Engineer: The target is a response regulatory domain-containing protein from an Alphaproteobacteria bacterium.
Target sequence: MNKAIIIMLISVNDMPRPRLLIIDDEEMFCAFVAEVAEEMGYEVRVLTTSGEFIATFNAFQPQAVFLDMVMPELDGTEITRLLAERKFCGKLFIVTGYNQQYSKIAKALGELGGLSDVERLSKPLRLEELRRVLRI
Starting minibinder: NEEENEEIEKEVEKIAEKLSVERLEATLKILLIIIDVLLALAKAVKDSDPELKDALYDAIFKLARIYKVVAEVKRRQQ

Predicted structure:
């Protein structure tokens, strides 16, 4: 096989990876989601605190966000508000292990603020569900 | 402002910690009713009155954070 053909085939297979930002203080959960997403072709960044959200969001430009509703310094409704203000047009997954009503309110606030693709997920997340929601 | 909101949330947490589980549950139900009404109003207003929509959005946001505070106190007492 010609080297030029091999290089061309390699270049076609280097399509841009979708970018996933995970905002959750549970390191083991983040590692699980990141591993699955990377297997599915995502480039992943993880924030375990909310303090660097704006800088990371601007630099990383994600197409998808996994957002935990409870963070030490900034809760999920505040992050949802910031995403709406920045006209985020990707997929927002609001993840909760606990308060289903709070996640419903956060989704409604996100939609009222202009977010068009918000889905609620409950912890624990099964592997099959995670693969389904991350499928491009 | 955010500092005023945080002070209110801390005061609400202190009050909530003195309430029974039954009173916390009743408080959460009332908060949901208020939030649902404000959401319905905000949807009805949409772009016809942007100033009112923004005020409703802000109120809903603040109440949602109060809801979370009370819900967390209830969870810790169970």
């Amino acid at each position: 096989m010609n080297k030029a053909i091999i290089i061309m085939l390699i270049s076609v297979n280097d399509m841009p990876r979708p970018r996933l930002l995970i905002i959750d203080d549970e390191e083991m959960f983040c590692a699980f989601v990141a591993e699955v997403a990377e297997e599915m072709g995502y480039e992943v960044r993880v924030l375990t605190t909310s303090g660097e959200f704006i800088a990371t969001f601007n630099a990383f430009q994600p197409q998808a966000v996994f957002l935990d509703m409870v963070m030490p310094e900034l809760d999920g409704t505040e992050i949802t508000r910031l995403l709406a203000e920045r006209k985020f047009c990707g997929k927002l997954f609001i993840v909760t292990g606990y308060n289903q009503q709070y996640s419903k309110i956060a989704k409604a606030l996100g939609e009222l603020g202009g977010l068009s693709d918000v889905e609620r997920l409950s912890k624990p997340l099964r592997l099959e569900e995670l693969r389904r929601v991350l499928r491009i | 402002n955010e500092e005023e909101n945080e002070e209110i949330e801390k005061e609400v947490e202190k009050i909530a910690e003195k309430l029974s589980v039954e009173r916390l549950e009743a408080t959460l139900k009332i908060l949901l009713i208020i939030i649902d009404v404000l959401l319905a109003l905000a949807k009805a207003v949409k772009d016809s009155d942007p100033e009112l929509k923004d005020a409703l959005y802000d109120a809903i946001f603040k109440l949602a954070r109060i809801y979370k505070v009370v819900a967390e106190v209830k969870r810790r007492q169970q």

Analyst: Every structure and binding outcome here is computed, not measured.

Engineer: Could the swap R75H give the binder a tighter predicted hold on the target?

Analyst: Yes, a tighter one, and this becomes the best design so far. On the binder's third helix, Arg75 and His75 both rest against the target's loop residue Tyr98. A compact ring may suit that aromatic neighbour better than a long, flexible chain.

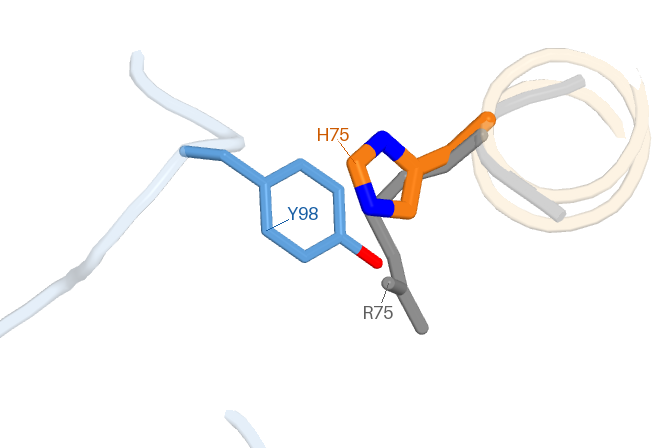
R75H beside the target's Tyr98, with the old side chain gray, the new one orange and target residues blue. Here and below, any dashes link polar atoms that lie close in one sampled model; the text goes by what most predictions agree on, which may be fewer bonds.

Engineer: In the model, does adding A64V tighten or loosen the complex?

Analyst: It loosens it greatly, leaving no reliable pose, so alanine stays. The binder's Ala64, on the third helix, only grazes the target's Tyr102, Ile105 and Leu109. There is probably too little room for a branched side chain.

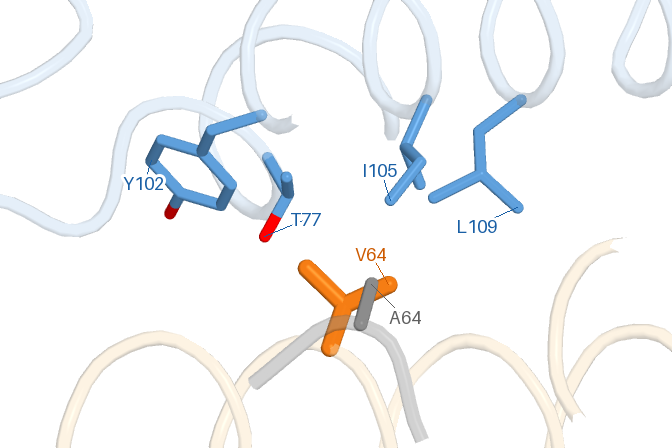
A64V with the target's Thr77, Tyr102, Ile105 and Leu109.

Engineer: True or false: A42N would cost the binder some predicted binding.

Analyst: True, binding is lost, and the swap is dropped. Ala42, on the binder's second helix, lies against the target's Leu112. Asparagine keeps that contact, but its polar amide is probably a poor partner for leucine.

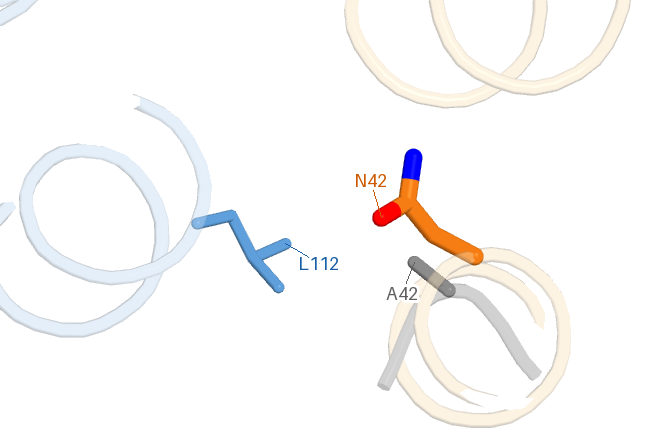
A42N next to the target's Leu112.

Engineer: Could Y57F strengthen the modelled grip?

Analyst: No, the grip weakens, so tyrosine remains. The binder's third-helix Tyr57 touches the target's Arg81, Leu109 and Leu112. Phenylalanine keeps the leucines but loses Arg81, suggesting that the hydroxyl helps reach the polar edge of this patch.

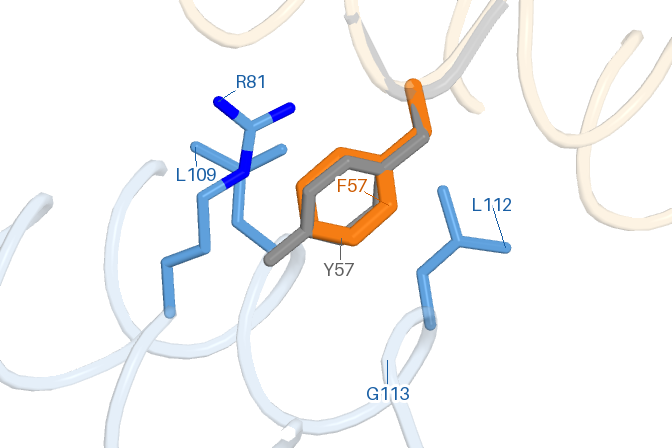
Y57F with the target's Arg81, Leu109, Leu112 and Gly113.

Engineer: Does K43F tighten or loosen the computed complex?

Analyst: It tightens it, and joins His75 in the best design so far. Lys43, on the binder's second helix, has no lasting contact with the target. Phenylalanine settles against the target's Glu111 and Leu112, plausibly extending the buried surface along that helix.

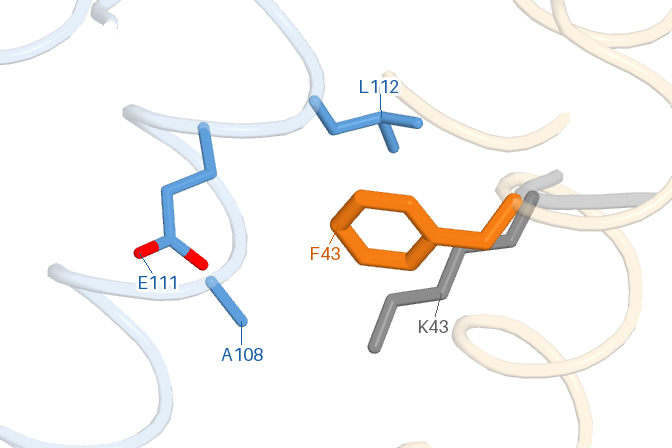
K43F with the target's Ala108, Glu111 and Leu112.

Engineer: True or false: F61Y would sacrifice some predicted binding.

Analyst: False; binding is retained, but without a gain Phe61 stays. At this third-helix position of the binder, either ring lies against the target's Thr77, Glu78 and Arg81. The added hydroxyl seems to contribute little.

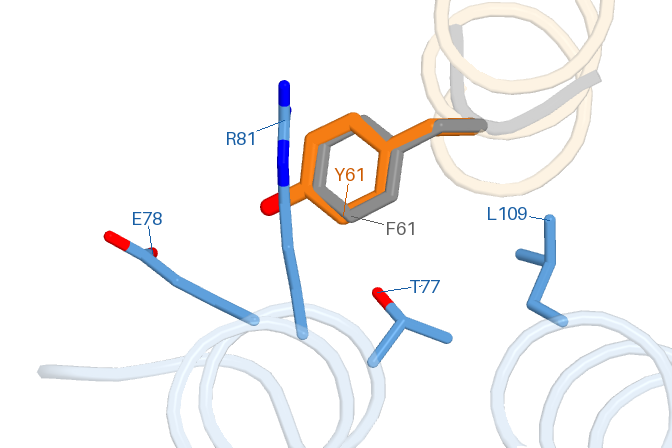
F61Y with the target's Thr77, Glu78, Arg81 and Leu109.

Engineer: Could L41T give a firmer hold in the prediction?

Analyst: No, the hold stays similar, and the swap is not kept. Neither residue makes steady contact with the target from this spot on the binder's second helix. Elsewhere, the binder's Asp58 gains a salt bridge to the target's Arg81, with no evident benefit.

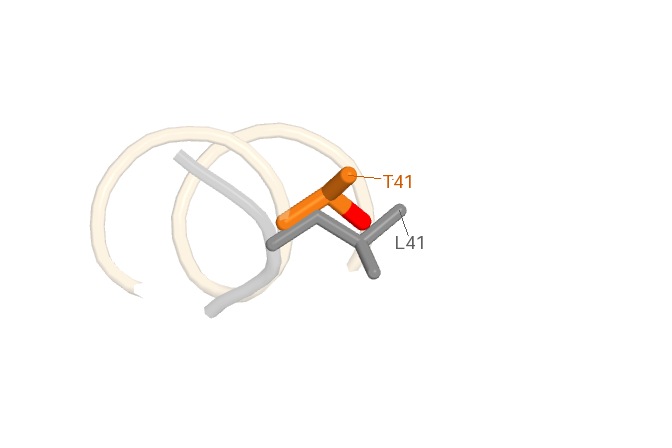
L41T, with no target residue close enough to draw.

Engineer: In the model, is the complex tighter or looser with E72D?

Analyst: Neither; it is about the same, so Glu72 stays. That residue, on the binder's third helix, just brushes the target's Tyr98, whereas the shorter aspartate hydrogen-bonds to it. The new bond may merely replace one with water.

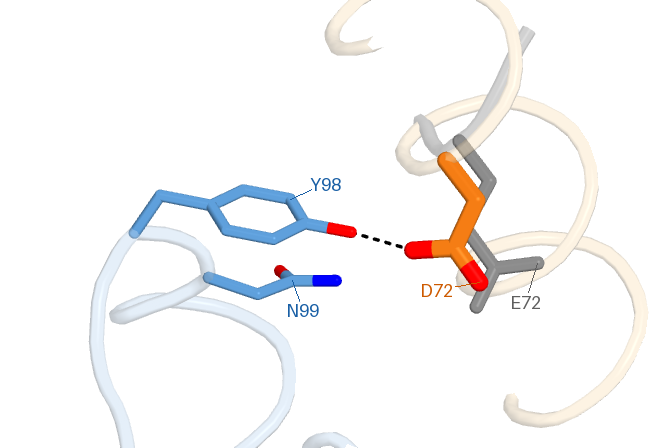
E72D with the target's Tyr98 and Asn99.

Engineer: True or false: Y57K would reduce the expected binding.

Analyst: True, and the swap is set aside. In the best design so far, the binder's Tyr57 spans the target's Arg81, Leu109, Leu112 and Gly113; lysine reaches only Leu112. The binder's Lys53 also loses the target's Leu112, and its Tyr67 loses Ile105. Taken with Y57F, this suggests that both ring and hydroxyl matter.

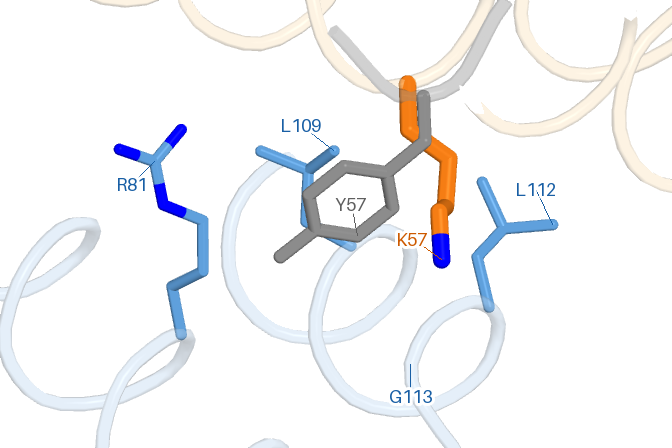
Y57K with the target's Arg81, Leu109, Leu112 and Gly113.

Engineer: Could H75K improve the predicted hold?

Analyst: No, the hold is looser, so His75 stays. Lysine still touches the target's Tyr98, though the binder's Tyr67 loses contact with the target's Ile105. Both long, positive side chains fare worse than histidine here, which points to a preference for the compact ring.

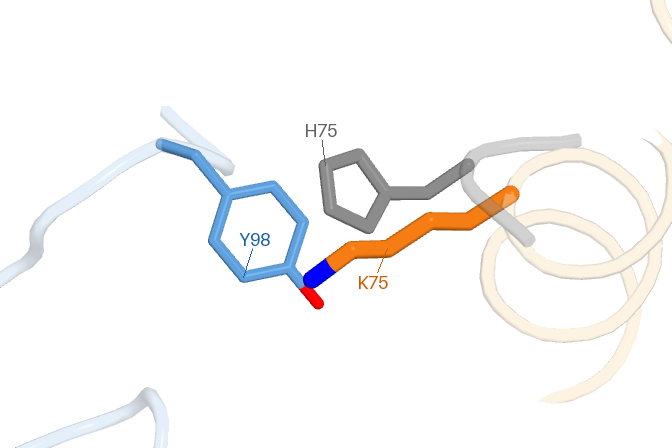
H75K beside the target's Tyr98.

Engineer: Does F61Q tighten or loosen the modelled complex?

Analyst: Neither, and Phe61 is kept. Glutamine hydrogen-bonds to the target's Thr77, Glu78 and Arg81, which the ring covered, and still leans on Thr77. Elsewhere, the binder's Asp58 gains a salt bridge to the target's Arg81, its Ala64 meets Tyr102, and its Tyr67 loses Ile105. Polar bonds seem able to stand in for ring packing on this patch.

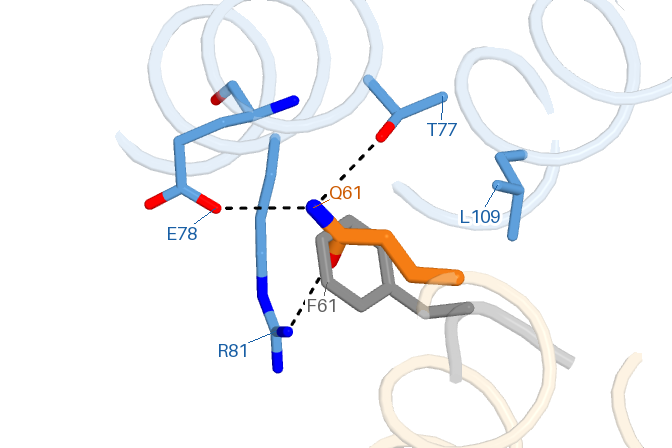
F61Q with the target's Thr77, Glu78, Arg81 and Leu109.

Engineer: True or false: I60Y would cost some computed binding.

Analyst: True, a great deal, with no dependable pose emerging, so isoleucine stays. Ile60, on the binder's third helix, makes a hydrophobic contact with the target's Leu109. Tyrosine is probably too bulky to fit between the helices.

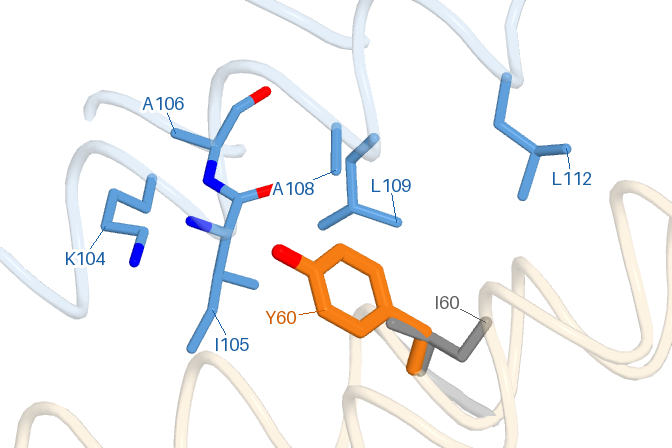
I60Y laid onto the earlier design's pose, with the target's Lys104, Ile105, Ala106, Ala108, Leu109 and Leu112.

Engineer: Could R65W make the modelled hold tighter?

Analyst: No, it makes it looser, and arginine remains. The binder's third-helix Arg65 forms a salt bridge with Asp75 in a target loop. Tryptophan touches that aspartate but cannot pair with its charge, which likely explains the loss.

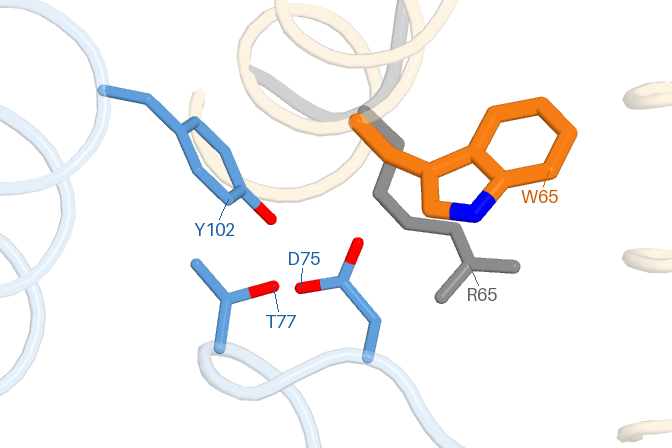
R65W with the target's Asp75, Thr77 and Tyr102.

Engineer: In the prediction, does Y67R tighten or loosen the complex?

Analyst: It loosens it sharply, yielding no trustworthy pose, so Tyr67 stays. From the binder's third helix, that ring lies against the target's Gln101 and Ile105. Arginine would presumably give up the flat packing surface and put a charge beside isoleucine.

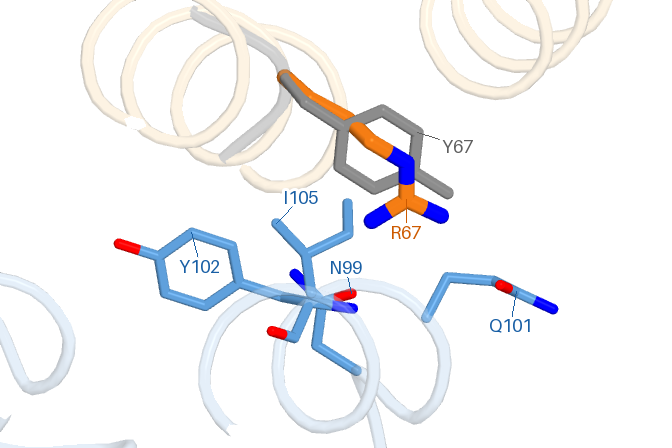
Y67R laid onto the earlier design's pose, with the target's Asn99, Gln101, Tyr102 and Ile105.

Engineer: True or false: K68D would weaken predicted binding.

Analyst: True, so it is not carried forward. Lys68, on the binder's third helix, rests on the target's Tyr102. Aspartate keeps that contact and hydrogen-bonds to the target's Asn99, while the binder's Glu72 gains a hydrogen bond to Tyr98. But the new negative charge sits near the target's Asp75, and repulsion probably outweighs those gains.

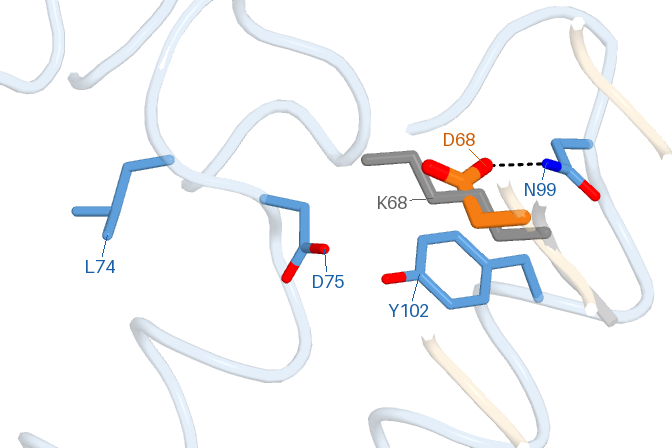
K68D with the target's Leu74, Asp75, Asn99 and Tyr102.

Engineer: Could F61N give a tighter computed hold?

Analyst: No, a looser one, so Phe61 remains. Asparagine touches the target's Leu109 instead of Thr77, Glu78 and Arg81. It seems too short to engage the patch that phenylalanine, tyrosine and glutamine all reach.

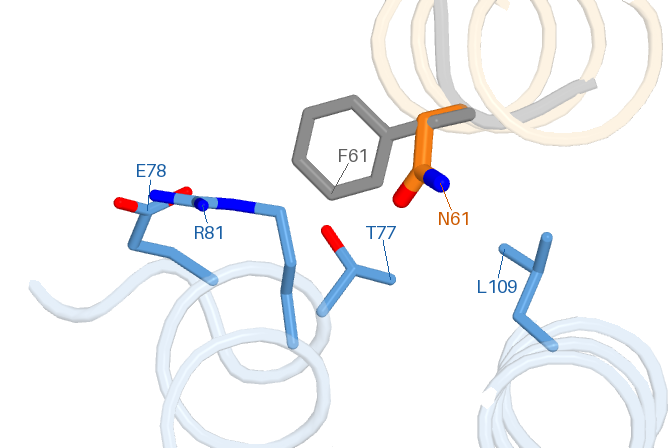
F61N with the target's Thr77, Glu78, Arg81 and Leu109.

Engineer: Does K53M tighten or loosen the complex in the model?

Analyst: Neither; it is essentially unchanged, and lysine is kept. From the binder's third helix, both side chains lie against the target's Leu112, so the contact probably depends on the nonpolar stretch of chain more than the charge.

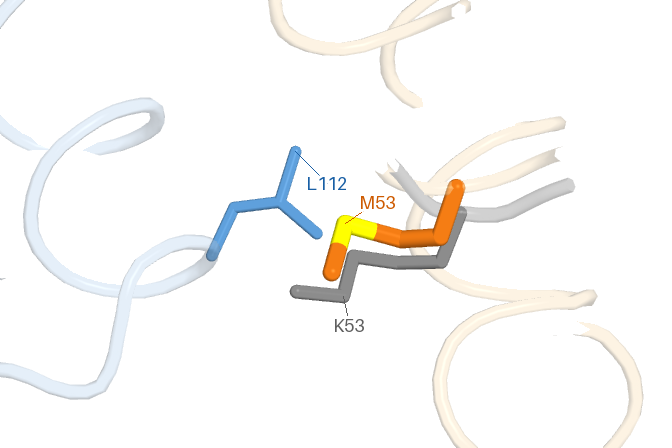
K53M next to the target's Leu112.

Engineer: Which design is best overall?

Analyst: The one carrying R75H and K43F. It is predicted to bind far better than the start, with a confidently modelled interface.
Final sequence: NEEENEEIEKEVEKIAEKLSVERLEATLKILLIIIDVLLALAFAVKDSDPELKDALYDAIFKLARIYKVVAEVKHRQQ

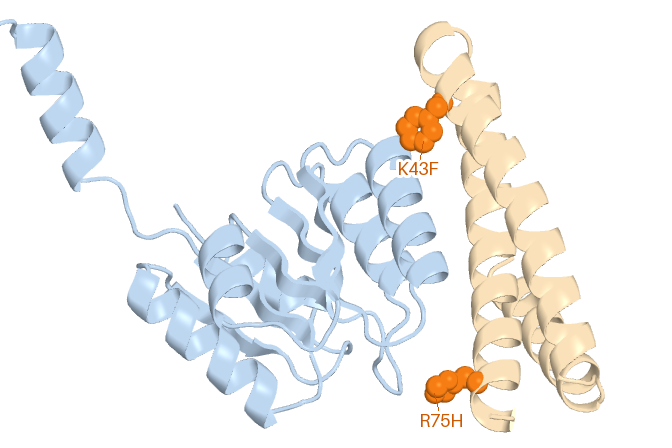
The whole final complex, with the target pale blue, the binder pale orange and side chains that differ from the start as orange spheres.

Engineer: What does this target want from a binder?

Analyst: The predictions favor close, largely nonpolar packing along the target helix that carries Gln101, Ile105, Ala108, Leu109 and Leu112. The binder supplies it with Leu32, Ile35, Leu39, Ala42, Ile60 and Tyr67, and extends it with Phe43 over the target's Glu111 and Leu112. Binder position 57 does best with tyrosine, linking the target's leucines to its Arg81. Position 61 needs enough reach for the target's Thr77, Glu78 and Arg81, through either a ring or glutamine.

By the target's loops, the models favor histidine at binder position 75 against Tyr98, and positive side chains at 65 and 68 near the target's Asp75. Binder positions 41, 53 and 72 tolerate the swaps tried. The predictions argue most strongly against extra bulk at 60 or 64 and against arginine replacing the ring at 67. They also disfavor a polar amide at 42 and a negative charge at 68.